Designing a nanobody against an O-methyltransferase domain-containing protein

A binder at this site faces a mixed surface: hydrophobic side chains on strands, with charged groups and proline-containing loops nearby. It has to cover the greasy part without stranding polar groups away from water. The target is an O-methyltransferase domain-containing protein from Thermodesulfobacteriota. All structures and changes in binding here come from computation, not measurement.

Target sequence, possibly a single domain: MTFIDGDIKNTELPKESFDLVILSNICHHEDTSGNMNLFKRAYKILVSGGRVAVNDFLVNNEHTGPPLSLLFRVMMLAMNPKGGVYSFEEYKSWLTKAGFKEITVYNPIPETYGDTAIIMGKK

Starting nanobody: QVQLQESGGGLVQAGGSLRLSCAASGNIDSKIPMGWYRQAPGKEREFVAAIFDDGWTLYADSVKGRFTISRDNAKNTVYLQMNSLKPEDTAVYYCASLGPEYWGQGTQVTVSS

Modelled complex:
Amino acid sequence: MTFIDGDIKNTELPKESFDLVILSNICHHEDTSGNMNLFKRAYKILVSGGRVAVNDFLVNNEHTGPPLSLLFRVMMLAMNPKGGVYSFEEYKSWLTKAGFKEITVYNPIPETYGDTAIIMGKK
Amino acid sequence: QVQLQESGGGLVQAGGSLRLSCAASGNIDSKIPMGWYRQAPGKEREFVAAIFDDGWTLYADSVKGRFTISRDNAKNTVYLQMNSLKPEDTAVYYCASLGPEYWGQGTQVTVSS
């Protein structure tokens, strides 16, 4: 099995069974505690050598940009008070605590405008 | 904005080969992980293959040993070499970024018996 998208929170999934877990547009619905649980569950179901990939909006470490990510965070506060938009360093911290190594980011966003980024960790 | 354009589809007899291409343009990191998906008539879209910037590749069990994903970062292009084609491989093939967040329009592959 190659990857899961969207179902990891609410589904009992077999341990060490997936090569790749993709979390697309779901991490922004969770606070710190929720994201830690999500990444620990992802770690558990991955085979040794498997990877997790997060696709979501990022803010800079100071939480001052880029503009589209800040606008999205304002929308999230209005709609889901548990949710947020997080920095690469926040994701790296959570993924590392869950056991992932070699945390990298692929960011197609120009310096002044935001799109989603992919953050990847290796088991 | 990111654009993905597939090409290389067509009609081929069972046992034959095709090579699909996916040219990426726009504001995209050329190292972003990429993949191929396919959708047969009346079926759900399914994963085919993925390629990562460090050379790690993944394949669906149904295509392992027959299909090979590769990329040319200088051309910002991803390829799918399809060998030993079967009628069951008939589908529209889509290129996509991992996530997936960006999709191509698809290219038709038809394998006749």

Numbering runs sequentially along each chain, not by an antibody scheme, and residues belong to the binder unless marked as the target's. Each trial edits the baseline, the best design so far, beginning with the starting nanobody.

Trial 1. In CDR2, D54 forms salt bridges with target R51 and K122. In CDR3, E101 hydrogen-bonds to target N25 and N55 but lies near the like charge of target D115. What does D54K/E101S do?

Prediction: Predicted affinity decreases sharply, and no reliable pose emerges. Placing lysine beside two positive residues is a likely cause, though the edits cannot be separated.

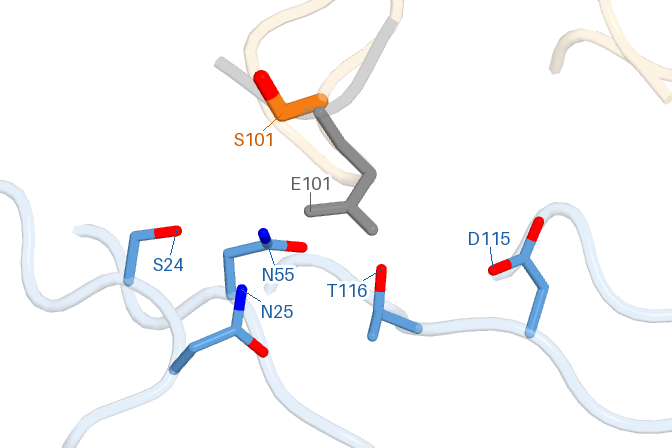
E101S overlaid on the earlier pose, with the old side chain gray, the new one orange, and target N25, N55 and D115 blue. Here and below, any dashes link polar atoms that lie close in one sampled model; the text counts only contacts that most of the models share.

Trial 2. P33 in CDR1 rests against target Y106. How does P33F fare?

Prediction: The edit is expected to hurt. F33 only grazes target L20, the binder shifts, and G99 loses its backbone hydrogen bond to target S24. The larger ring probably cannot fit where proline does.

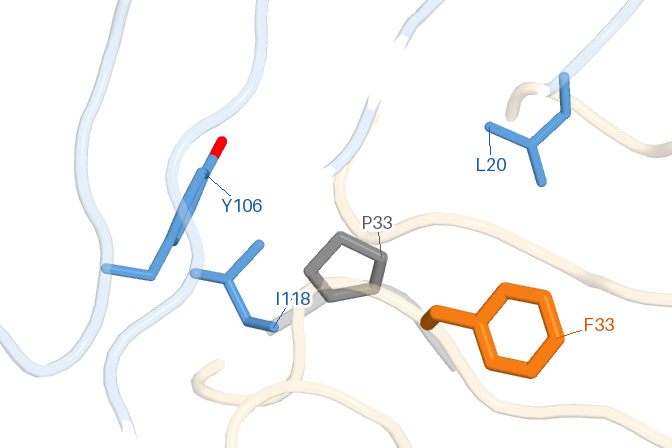
P33F with target L20, Y106 and I118.

Trial 3. Both P33 and CDR2's D53 lie against target Y106, and D53 also hydrogen-bonds to it. What follows from P33K/D53V?

Prediction: The pair is predicted to weaken binding greatly, leaving no dependable pose. Disturbing two partners of one tyrosine may be the reason, but neither edit can be blamed alone.

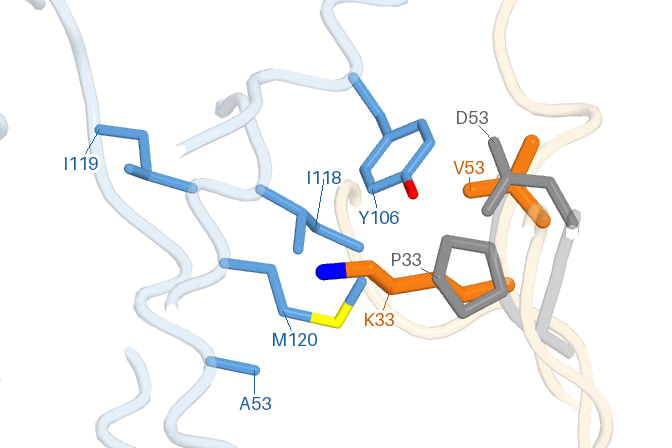
P33K/D53V overlaid on the earlier pose, with target Y106, I118 and M120.

Trial 4. L98 in CDR3 contacts target I22. What happens with the larger side chain of L98W?

Prediction: Predicted affinity decreases. W98 reaches target L20 as well as I22, but the pose moves, and I32, F47 and F52 each lose a contact. Making room for tryptophan seems to unseat other parts of the binder.

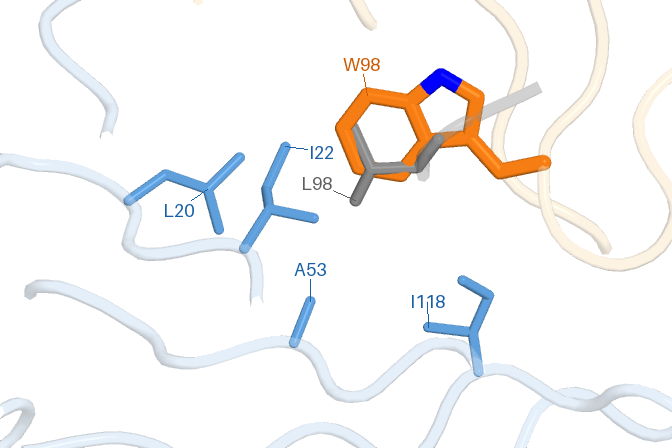
L98W among target L20, I22, A53 and I118.

Trial 5. N27 in CDR1 brushes target P108 and I109. Does N27T make a difference?

Prediction: Predicted affinity is essentially unchanged, and the starting design remains the baseline. T27 skims the same residues, while I32 gains contact with target P108. This peripheral position probably contributes little.

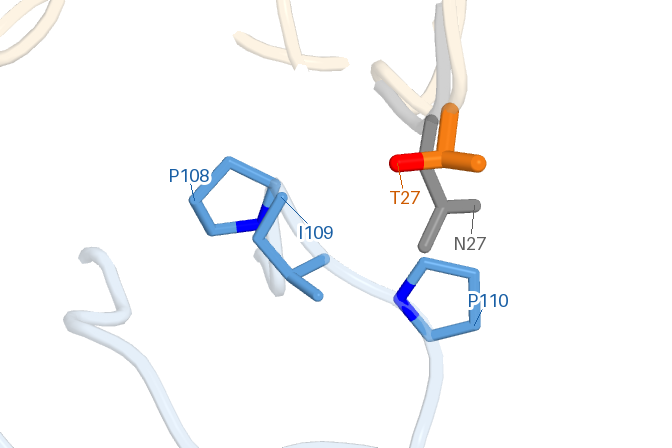
N27T beside target P108, I109 and P110.

Trial 6. F52 in CDR2 covers target L20 and M120. What is the effect of F52R?

Prediction: It is predicted to diminish binding severely, and the model finds no convincing pose. Arginine would bring a positive charge onto a hydrophobic patch beside target R51, a plausible source of repulsion.

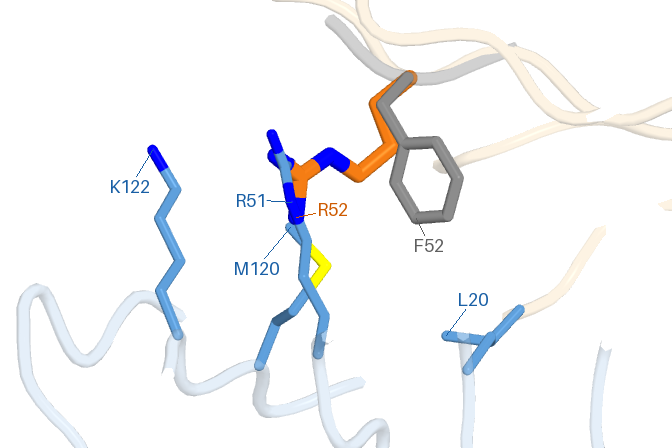
F52R overlaid on the earlier pose, with target L20, R51, M120 and K122.

Trial 7. I28 in CDR1 lightly touches target P108, and P100 in CDR3 has no consistent partner. What does I28Y/P100L bring?

Prediction: The pair is predicted to boost binding and becomes the baseline. Y28 still only grazes target P108, while L100 settles on target I22. D29 gains packing and a backbone-to-backbone hydrogen bond with target P108, and V2 meets target I109, although F47 leaves target F3. Added hydrophobic cover and a better-seated CDR1 may both contribute.

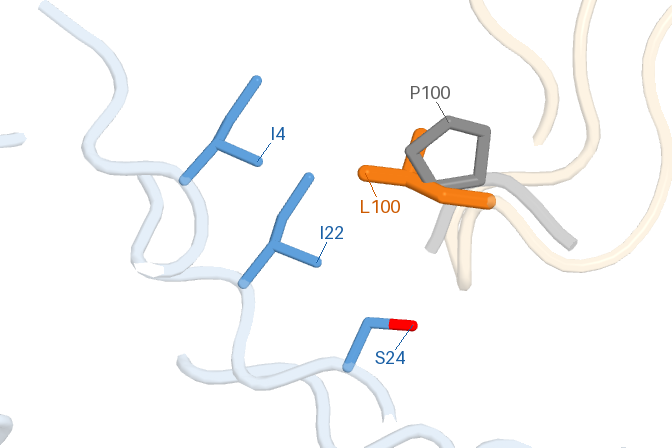
P100L with target I4, I22 and S24.

Trial 8. D54 still pairs with target R51 and K122. How does the neutral amide of D54Q compare?

Prediction: Predicted affinity decreases steeply. Q54 holds no lasting contact, D53 loses its hydrogen bond to target Y106, and L100 leaves target I22. This single edit suggests that the negative charge anchors CDR2, consistent with trial 1.

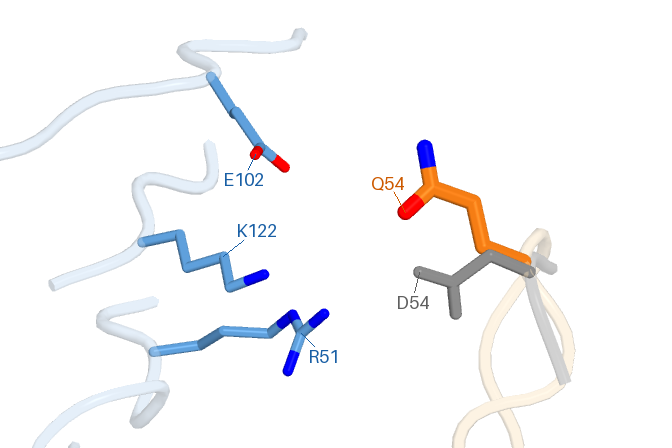
D54Q near target R51, E102 and K122.

Trial 9. F52 now lies against target L20, R51 and M120. What if F52G removes its side chain?

Prediction: The removal is expected to hurt. G52 makes no stable contact. W56 and L98 pick up target M120, but D29 parts from target P108 and I32 from target I118. The neighbors apparently compensate only partly for the gap.

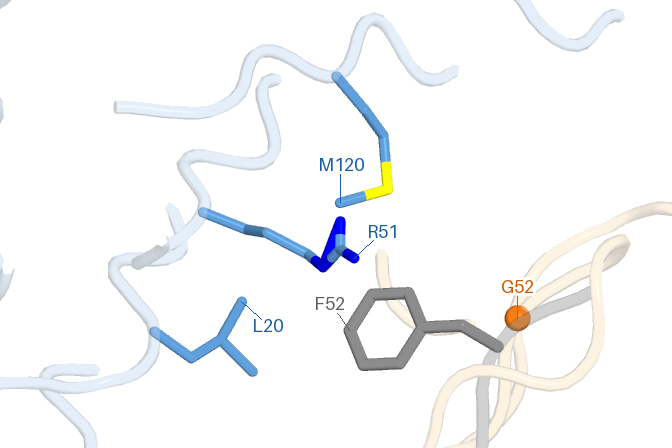
F52G with target L20, R51 and M120.

Trial 10. D29 in CDR1 bonds to the backbone of target P108 and touches target P110, while L98 contacts target I22 and A53. Where does D29H/L98Y lead?

Prediction: Together they are predicted to weaken binding greatly. In a shifted pose, H29 lies on target Y106, P33 loses that tyrosine, and Y98 keeps only target I22. Bulk at 98 may displace the binder as in trial 4, but either edit could be responsible.

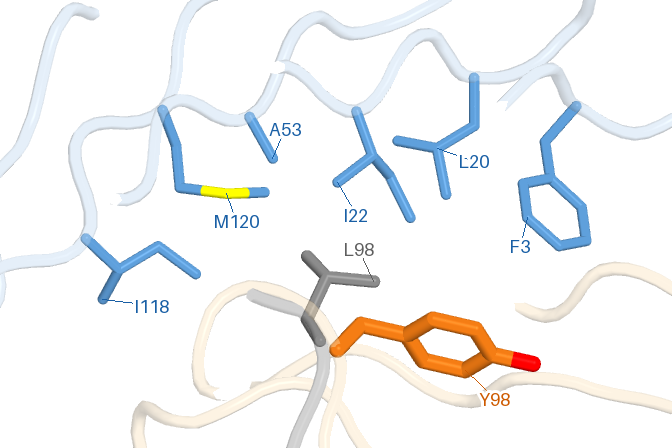
L98Y among target L20, I22, A53 and I118.

Trial 11. The backbone of G99 in CDR3 hydrogen-bonds to target S24 and N55. What comes of adding a side chain with G99N?

Prediction: Predicted affinity decreases. N99 hydrogen-bonds to target N55 and touches target I118, yet D29 and V2 lose their hold on target P108 and I109, respectively. The local gains seem not to repay those losses.

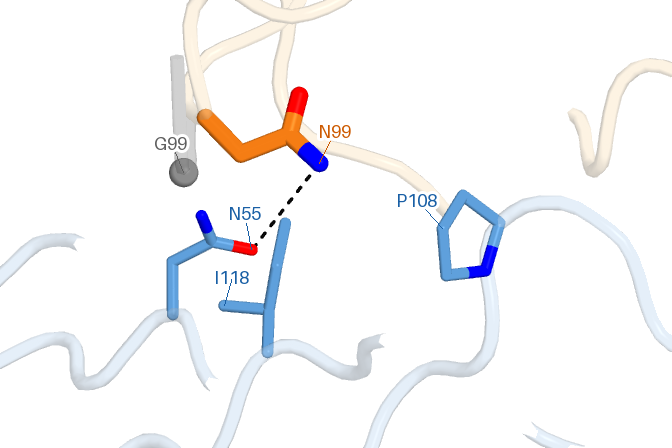
G99N with target N55, P108 and I118.

Trial 12. P33 still sits against target Y106. How does an aliphatic replacement, P33L, perform?

Prediction: It is predicted to diminish binding. L33 scarcely reaches target L20, and D29 again separates from target P108. Hydrophobicity alone appears insufficient here, which points to proline's shape or its restraint of the backbone.

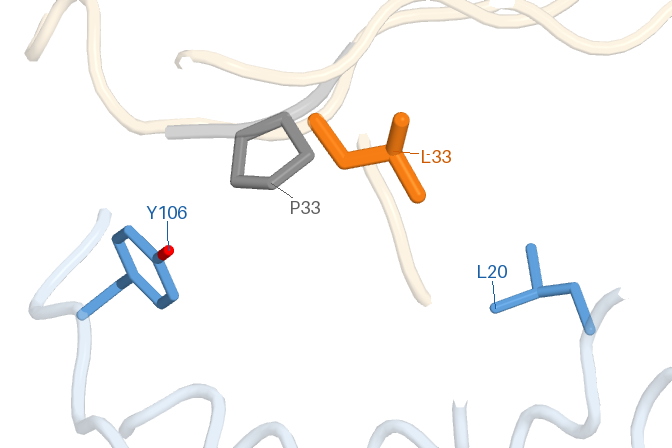
P33L with target L20 and Y106.

Trial 13. Y28 makes only glancing contact with target P108. What happens when Y28F removes its hydroxyl?

Prediction: The edit is expected to help and joins the baseline. F28 packs against target P108 and I109, I32 gains target Y106, and L98 gains target I118, though losses include the G99 bond to target N55. Without a hydroxyl to keep solvated, the ring probably sits more easily on this nonpolar loop.

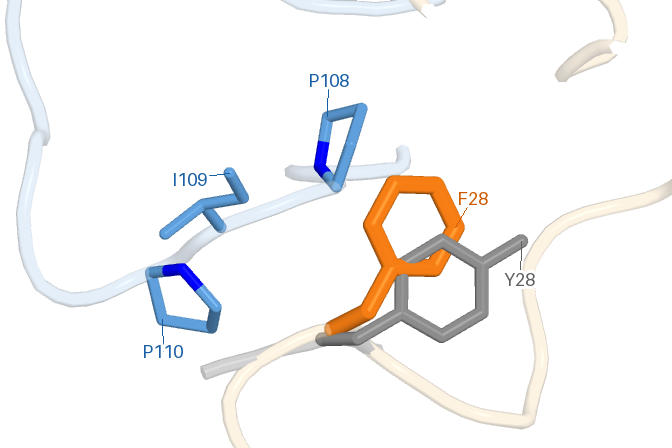
Y28F beside target P108, I109 and P110.

Trial 14. The ring of F52 contacts target L20, R51 and M120. What does F52Q do there?

Prediction: Predicted affinity increases, and the edit is carried forward. Q52 hydrogen-bonds to target R51 and Y106 while still touching target M120, and W56 takes up target L20. D54 loses its bridge to target K122 and nears the like charge of target E102. Glutamine plausibly fills space that glycine leaves empty and adds polar bonds without arginine's charge.

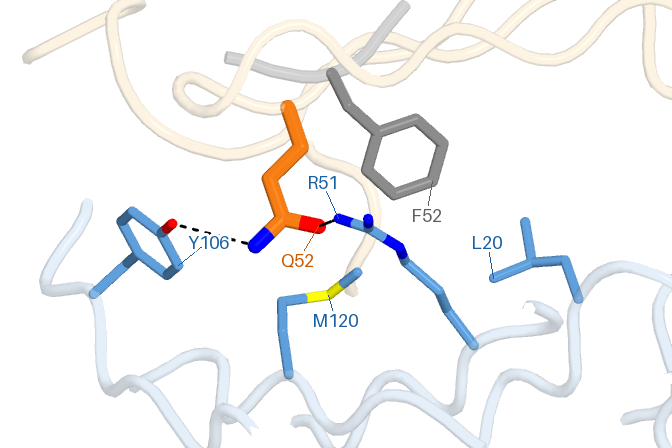
F52Q with target L20, R51, Y106 and M120.

Trial 15. P33 now nestles among target Y106, I118 and M120. How does the small, polar side chain of P33S fare?

Prediction: It is predicted to weaken binding substantially. S33 only brushes target Y106 and M120, and framework Y37 loses target F3. Smallness alone seems no substitute for proline's rigid, nonpolar ring.

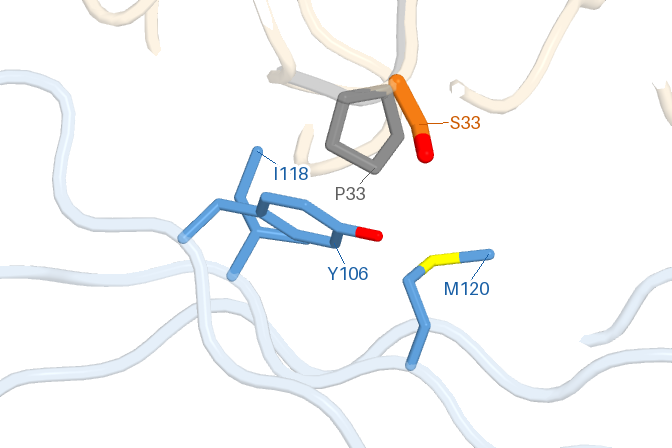
P33S among target Y106, I118 and M120.

Trial 16. N27 skims target P108, I109 and P110, and S97 in CDR3 just reaches target I118. What results from making both hydrophobic with N27F/S97L?

Prediction: The pair is expected to hurt. Neither new side chain makes more than faint contact, while F28 loses target P108, I32 loses target Y106, and E101 approaches the like charge of target D5. The extra bulk may disturb existing packing, though each edit's share is unknown.

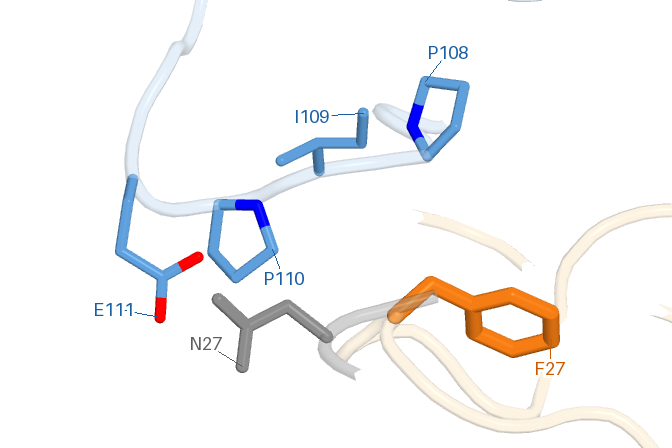
N27F beside target P108, I109, P110 and E111.

Trial 17. D29 shares a backbone-to-backbone hydrogen bond with target P108. What does D29I change?

Prediction: Predicted affinity decreases sharply, and I29 has no persistent target contact. A branched, hydrophobic side chain might alter the loop's shape, but the contacts alone do not explain so large an effect.

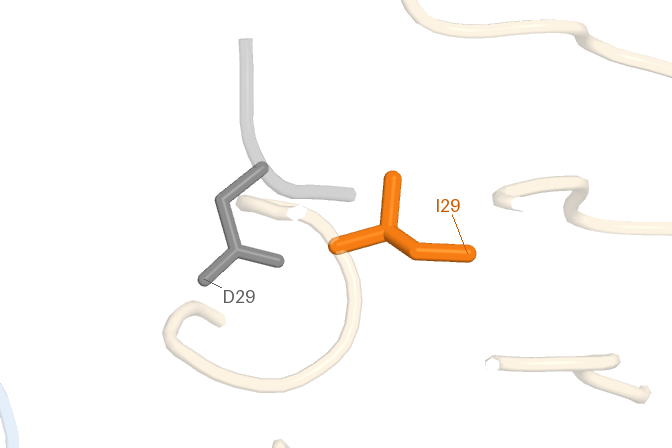
D29I with the old binder overlaid on the new pose and no target residue close enough to draw.

The best design overall comes from trial 14. It carries I28F/F52Q/P100L relative to the start and is predicted to bind far more strongly.

Final sequence: QVQLQESGGGLVQAGGSLRLSCAASGNFDSKIPMGWYRQAPGKEREFVAAIQDDGWTLYADSVKGRFTISRDNAKNTVYLQMNSLKPEDTAVYYCASLGLEYWGQGTQVTVSS

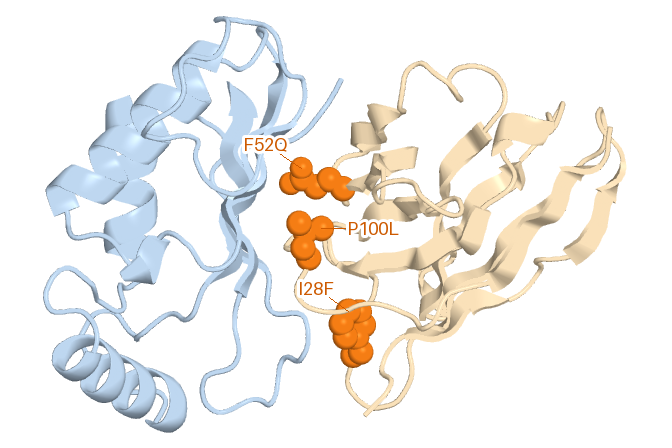
The final complex, with the target pale blue, the binder pale orange and the side chains that differ from the start as orange spheres.

The predictions favor fitted nonpolar side chains over the target's strands: proline at 33 against target Y106, I118 and M120, leucine at 98 on target L20 and M120, and leucine at 100, introduced only in a pair, on target I22. W56 and L58 add cover around target L20, and framework Y37 and F47 meet target F3. At target P108, they favor phenylalanine over tyrosine at 28, with aspartate kept at 29, where the backbone bonds.

Among polar contacts, they favor a negative charge at 54 facing target R51 and a neutral glutamine at 52 linking target R51 and Y106. The modelled interface also keeps hydrogen bonds from D53 to target Y106, G99 to target S24, E101 to target N25 and N55, and Y102 to target D115. The predictions argue against positive charge near target R51, an empty position 52, large aromatics at 98, asparagine at 99, and replacing P33 or D29. A new contact is best judged alongside whatever it displaces.